# Designing a nanobody against an actinomycete DNA-binding protein

How can a binder cover greasy side chains without stranding the charged and polar groups beside them? That is the problem posed by this mixed surface of helices and loops on a DNA-binding protein from Actinomycetes. The binder is a 126-residue nanobody, numbered sequentially rather than by an antibody scheme. All structures and outcomes here are unverified predictions from a structural model.

Target: MDPLLTVEEAADLLHTSVRFVRRLIAERRVEFVKVGRHVRITESALIAFVLAGTVAPITIPKQRRAA

Starting binder: QVQLQESGGGLVAAGGSLRLSCAASGNLSKMNALGWYRQAPGKERELVASIFFLTVTNYADSVKGRFTISRDNAKNTVYLAMASLKPEDTAVYYCAATSRLYNKIVPTEESDYDYWGQGTQVTVSS

Structure prediction before any mutation:
Amino acid sequence: MDPLLTVEEAADLLHTSVRFVRRLIAERRVEFVKVGRHVRITESALIAFVLAGTVAPITIPKQRRAA
Amino acid sequence: QVQLQESGGGLVAAGGSLRLSCAASGNLSKMNALGWYRQAPGKERELVASIFFLTVTNYADSVKGRFTISRDNAKNTVYLAMASLKPEDTAVYYCAATSRLYNKIVPTEESDYDYWGQGTQVTVSS
């Protein structure tokens, strides 16, 4: 089972802004699904994003790239 | 800050069922992981069940197939549904939560959790 998250739900779990999550989608940096006109992110895609971003002693904050 | 309060504990006969609830004072939707721990007299506190994000669950082998963890963000509540209860399930049950983001799928160590409830007693009679 792989729930579909809204952009706001994804932002809550990442502790980021909705704007940041929308940027990830626009830049194709997270896998997403379209349901009609709405964009959704699967829980699996969100987990994969977090795991892929785990890089030892790098100084790139994930939340700040959207700006 | 989140405050957690467990309820639903009590005395139940072996083979019976209980549902524990954990009410959160803060916004549960921002909690990356939620868990239930238990501590029997004279034993170390042990993980019973955890949920990472929305649906990624982990269970102690001793409860697998009998217990179900769930979260209801709309009600700001975490649940532990317990079925087929055994005397060895007798313990104080603690709800735990963290907003920290981990690079592991399921946080399983006590140090992974920042917020803890005060516990609710579950007693299973033979």
């Amino acid at each position: 089972m792989d729930p579909l998250l809204t952009v706001e739900e994804a932002a809550d779990l990442l502790h980021t802004s909705v704007r940041f999550v929308r940027r990830l989608i626009a830049e194709r940096r997270v896998e997403f699904v379209k349901v009609g006109r709405h964009v959704r992110i699967t829980e699996s895609a969100l987990i994969a994003f977090v795991l892929a971003g785990t890089v030892a002693p790098i100084t790139i904050p994930k939340q700040r790239r959207a700006a | 800050q989140v405050q957690l309060q467990e309820s639903g504990g009590g005395l139940v006969a072996a083979g019976g069922s209980l549902r524990l609830s954990c009410a959160a004072s803060g916004n549960l939707s921002k909690m990356n992981a939620l868990g239930w721990y238990r501590q029997a007299p004279g034993k170390e506190r042990e993980l019973v069940a955890s949920i990472f994000f929305l649906t990624v669950t982990n269970y102690a082998d001793s409860v697998k197939g009998r217990f179900t963890i769930s979260r209801d963000n709309a009600k700001n509540t975490v649940y532990l549904a317990m079925a087929s209860l055994k005397p060895e399930d007798t313990a104080v049950y603690y709800c735990a939560a963290t907003s920290r983001l981990y690079n592991k799928i399921v946080p399983t160590e006590e140090s992974d959790y920042d917020y803890w409830g005060q516990g609710t007693q579950v007693t299973v009679s033979s």

Every edit is in the binder, and each mutant is made from and compared with the reference, the best design so far. The first reference is the starting binder, which has no reliable modelled position on the target.

1. What does L54Q, in CDR2, do to the interaction? It is predicted to loosen it. Glutamine replaces a greasy side chain with a polar one, but neither version docks convincingly, so no contact explains the difference.

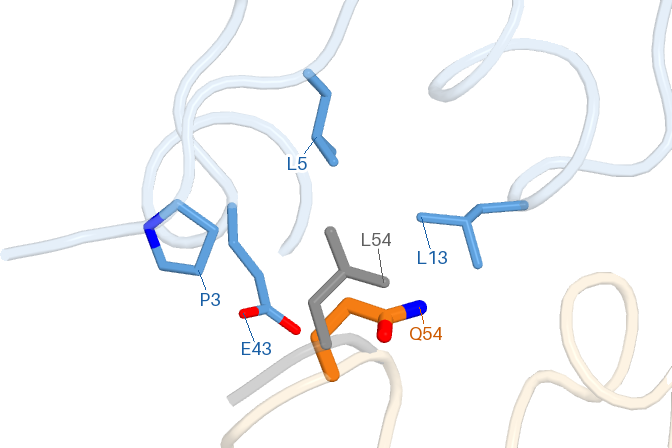
L54Q near target P3, L5, L13 and E43, with the old side chain gray, the new one orange and target residues blue. The close-ups each come from a single predicted structure, whose polar contacts are dashed; the text counts only contacts that most of the models share.

2. Where does the I105V mutant stand? About level with the reference in predicted binding. Trimming one carbon from this CDR3 side chain leaves the binder's position uncertain, and the reference stays.

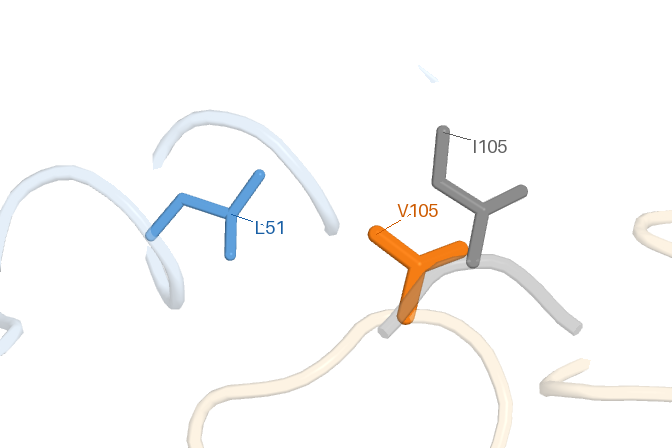
I105V near target L51.

3. What consequence does N32D/F53I have for binding? Predicted binding weakens. CDR1 gains a negative charge and CDR2 loses an aromatic ring, but with no dependable placement, neither can be singled out.

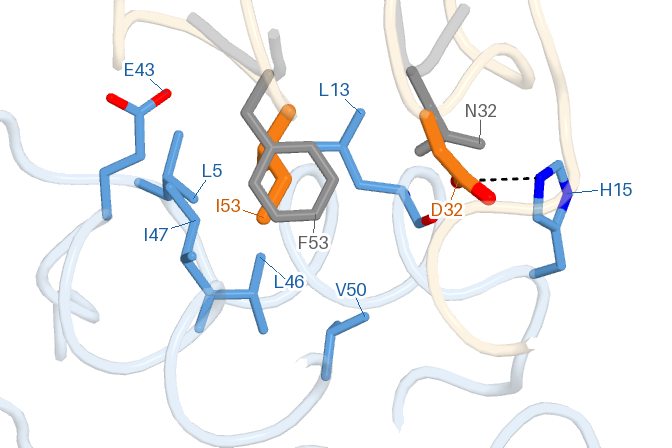
N32D/F53I near target L13, H15, E43, L46 and I47.

4. What does K30R/L54Y/T55S/N103P do to the interaction? It tightens it in the model, and all four edits carry forward. A well-defined complex now appears. In CDR1, R30 forms a salt bridge with target D12 and hydrogen-bonds to target H15. In CDR2, Y54 lies against target L5, E9 and L13, while S55 rests on target P3. Both backbones hydrogen-bond to target E43, as does the serine hydroxyl. P103 in CDR3 only grazes target L51. Ring packing and polar pairing plausibly suit this mixed surface, though the credit cannot be divided.

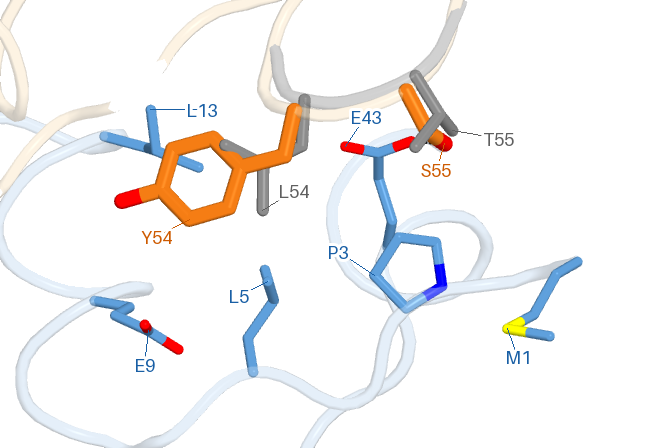
L54Y/T55S near target P3, L5, E9, L13 and E43.

5. Where does the R30H/P103V mutant stand? Behind the reference in predicted binding. H30 keeps its backbone bond to target H15 but loses the side-chain bond, the packing there and the salt bridge to target D12. V103 merely brushes target L51 and T54. The shorter, mostly neutral histidine is the likelier cause, though it is not tested alone.

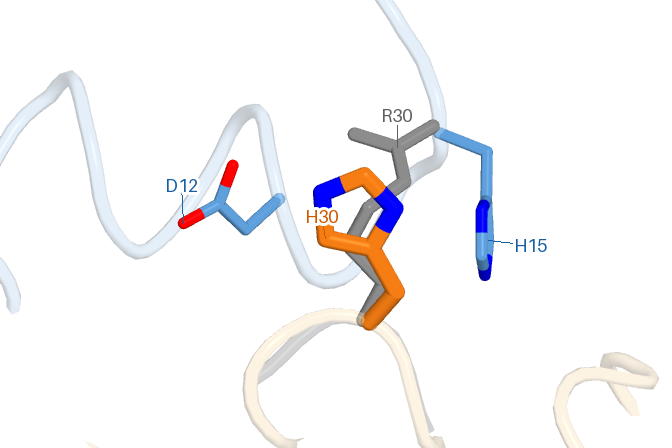
R30H near target D12 and H15.

6. What consequence does Y54R/L101I have? Predicted binding becomes far weaker, and the binder no longer docks reliably. Y54 had covered target L5, E9 and L13, and L101 in CDR3 had leaned on target V50. A charge beside leucines may be costly despite the nearby acids, or isoleucine's different branching may fit poorly.

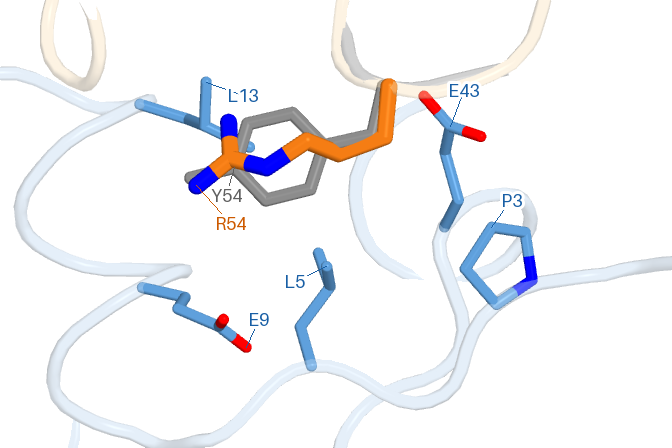
Y54R near target L5, E9, L13 and E43.

7. What does F53I/S55T do to the interaction? It is expected to loosen it greatly, leaving no trustworthy complex. The F53 ring had nestled among target L13, E43, L46 and I47, a largely greasy patch that isoleucine may fill less well. Threonine also adds a methyl group where S55 had bonded to target E43.

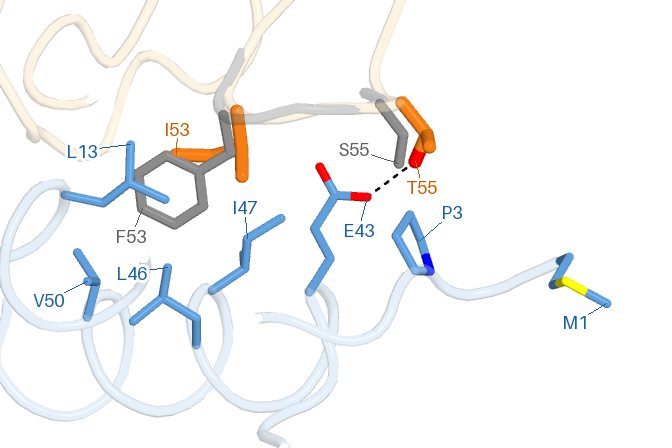
F53I/S55T near target P3, L13, E43, L46 and I47.

8. Where does the S55T/K104F mutant stand? Behind the reference, by prediction. T55 keeps serine's contacts and adds packing against target E43. In CDR3, F104 reaches target G53, whereas lysine had no lasting partner. These added contacts do not explain the setback.

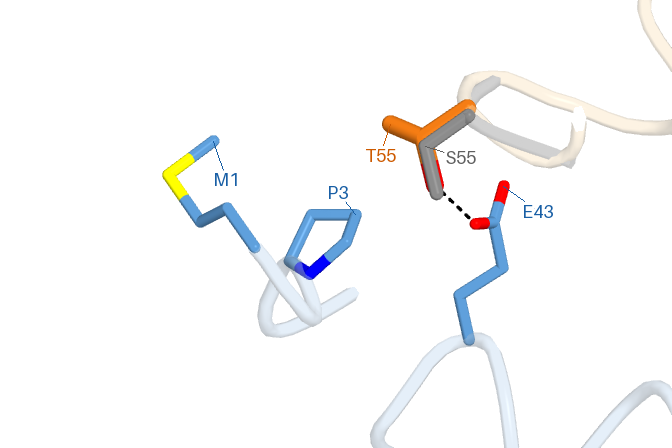
S55T near target M1, P3 and E43, with the old binder laid onto the new pose.

9. What consequence does L28I/S99T have? Predicted binding strengthens, and both edits join the reference. Position 28 in CDR1 makes no persistent contact either way. T99 in CDR3 keeps the backbone hydrogen bond to target H15 and now also packs against it. Its extra methyl may help, although L28I could contribute indirectly.

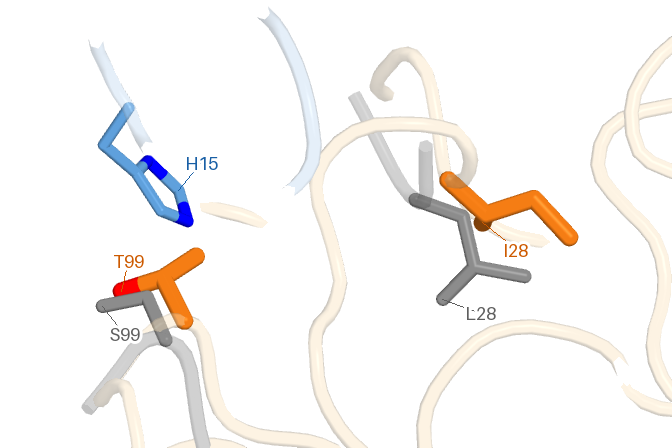
L28I/S99T, with target H15.

10. What does N32Y/P103G do to the interaction? It loosens it sharply in the model, and the placement becomes uncertain. N32 had hydrogen-bonded to target H15 and the backbone of target L13, a job that bulky tyrosine probably cannot copy. Glycine also removes the proline ring, which in this reference rests on target T54.

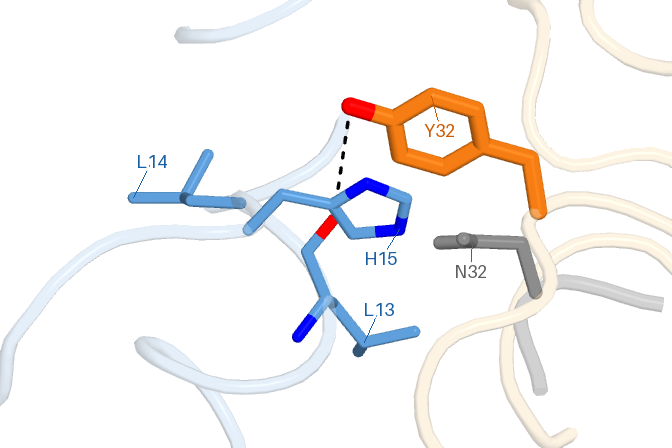
N32Y near target L13, L14 and H15.

11. Where does the N32T/S55L/T99V/P103S mutant stand? Far behind the reference in predicted binding, with no settled position on the target. The edits remove the N32 amide that bonded to target L13 and H15, the S55 hydroxyl that bonded to target E43, the T99 hydroxyl and the P103 ring. Lost polar pairing is a plausible cause, but no edit is isolated.

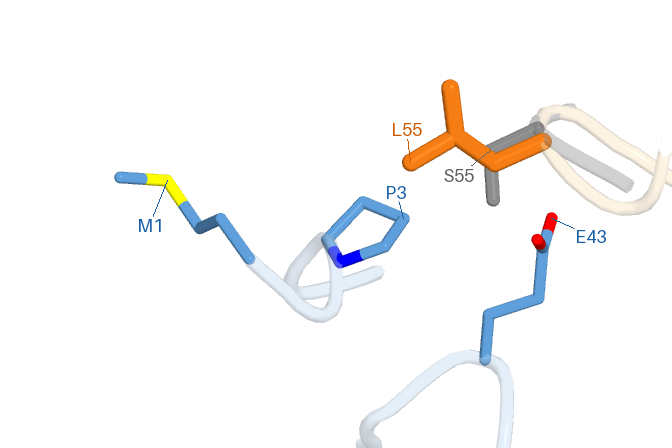
S55L near target M1, P3 and E43.

12. What consequence does F53M/Y54F have? Predicted binding becomes much weaker. Yet M53 still meets target L13, E43, L46 and I47, and F54 retains all of tyrosine's partners. The contacts offer no explanation, though the rigid ring at 53 or the hydroxyl at 54 may matter.

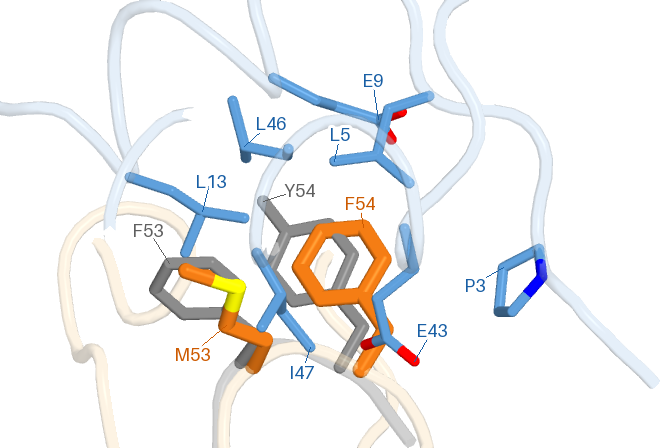
F53M/Y54F near target L5, E9, L13, E43, L46 and I47.

13. What does P103G do to the interaction? Nothing notable; it is predicted to hold, and the reference stays. Proline's packing on target T54 gives way to glancing contact with target L51 and T54. This tolerance points to N32Y as the main problem in mutant 10.

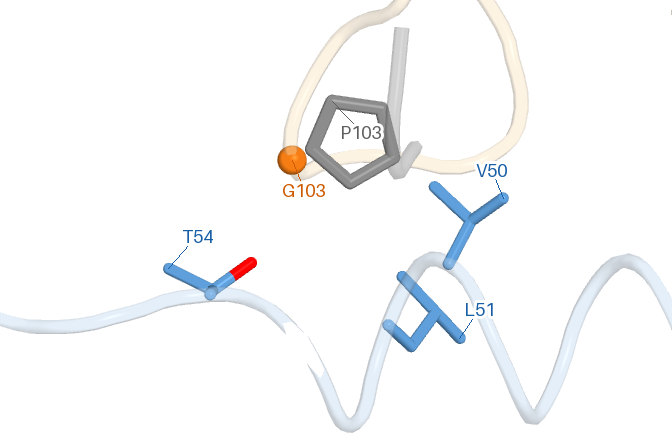
P103G near target V50, L51 and T54.

14. Where does the P107Y mutant stand? Ahead in predicted binding, so it becomes the reference. Neither residue at this CDR3 position holds a contact with the target, but binder S29 in CDR1 gains packing against target D12. Replacing proline may let the loops settle differently.

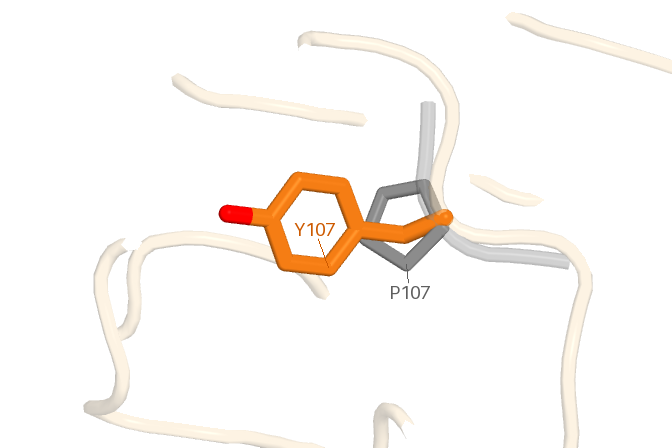
P107Y, with no target residue close enough to draw.

15. What consequence does T99N have? Predicted binding falls steeply. N99 keeps threonine's contacts with target H15, but CDR1 changes. Binder S29 loses its hydrogen bond and packing with target D12, and binder R30 loses a hydrogen bond to H15 while gaining contact with target L13. The larger amide may disturb the neighboring loop.

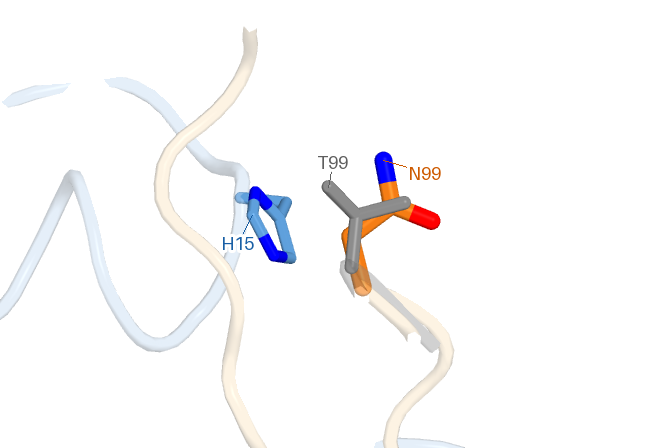
T99N near target H15.

16. What does Y102S/D112V do to the interaction? It is predicted to tighten it, and both CDR3 edits are kept. Y102 had only skimmed target V50, while S102 and both residues at 112 lack lasting contacts. Binder P103 gains packing on target L51, and binder I105 leaves target I47. The loop may sit better, or shedding a negative charge may help near an acidic site.

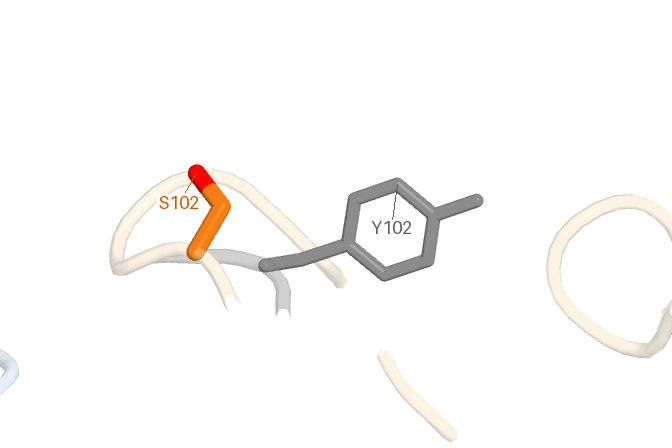
Y102S, with the old binder laid onto the new pose and no target residue close enough to draw.

Mutant 16 is the overall best, carrying L28I/K30R/L54Y/T55S/S99T/Y102S/N103P/P107Y/D112V. Its interface is modelled with confidence, and its predicted binding is far better than the starting binder's.

Final binder: QVQLQESGGGLVAAGGSLRLSCAASGNISRMNALGWYRQAPGKERELVASIFFYSVTNYADSVKGRFTISRDNAKNTVYLAMASLKPEDTAVYYCAATTRLSPKIVYTEESVYDYWGQGTQVTVSS

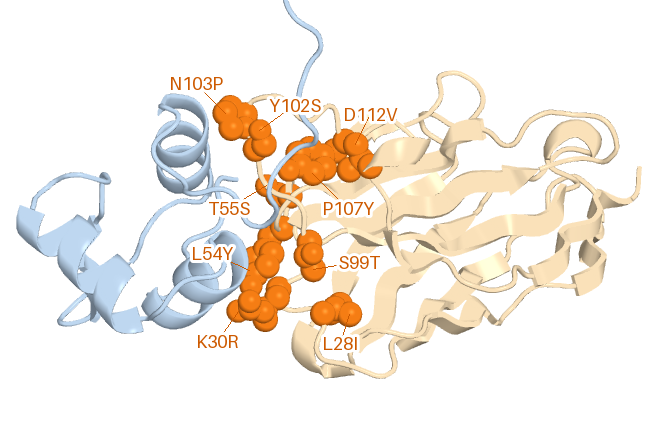
The final complex, with the target pale blue, the binder pale orange and side chains that differ from the start as orange spheres.

What does this target want from a binder? The predictions favor aromatic rings in CDR2: F52 on target I47, F53 among target L13, E43, L46 and I47, and Y54 across target L5, E9 and L13. Beside them, small, polar S55 bonds to target E43.

Around target D12 and H15, they favor hydrogen bonding and a close fit from binder S29, R30, N32 and T99. R30 still packs there in the final model, though without its earlier salt bridge. Binder L101 adds greasy cover for target L14 and V50, while P103 meets target L51 but appears less critical.

The predictions disfavor asparagine at binder position 99 and probably tyrosine at 32. Mutants that replace R30, F53, Y54 or S55 also fall behind, even with similar side chains, though always alongside another edit. CDR3 positions with little or no target contact, such as 102, 107 and 112, appear to offer more room for change.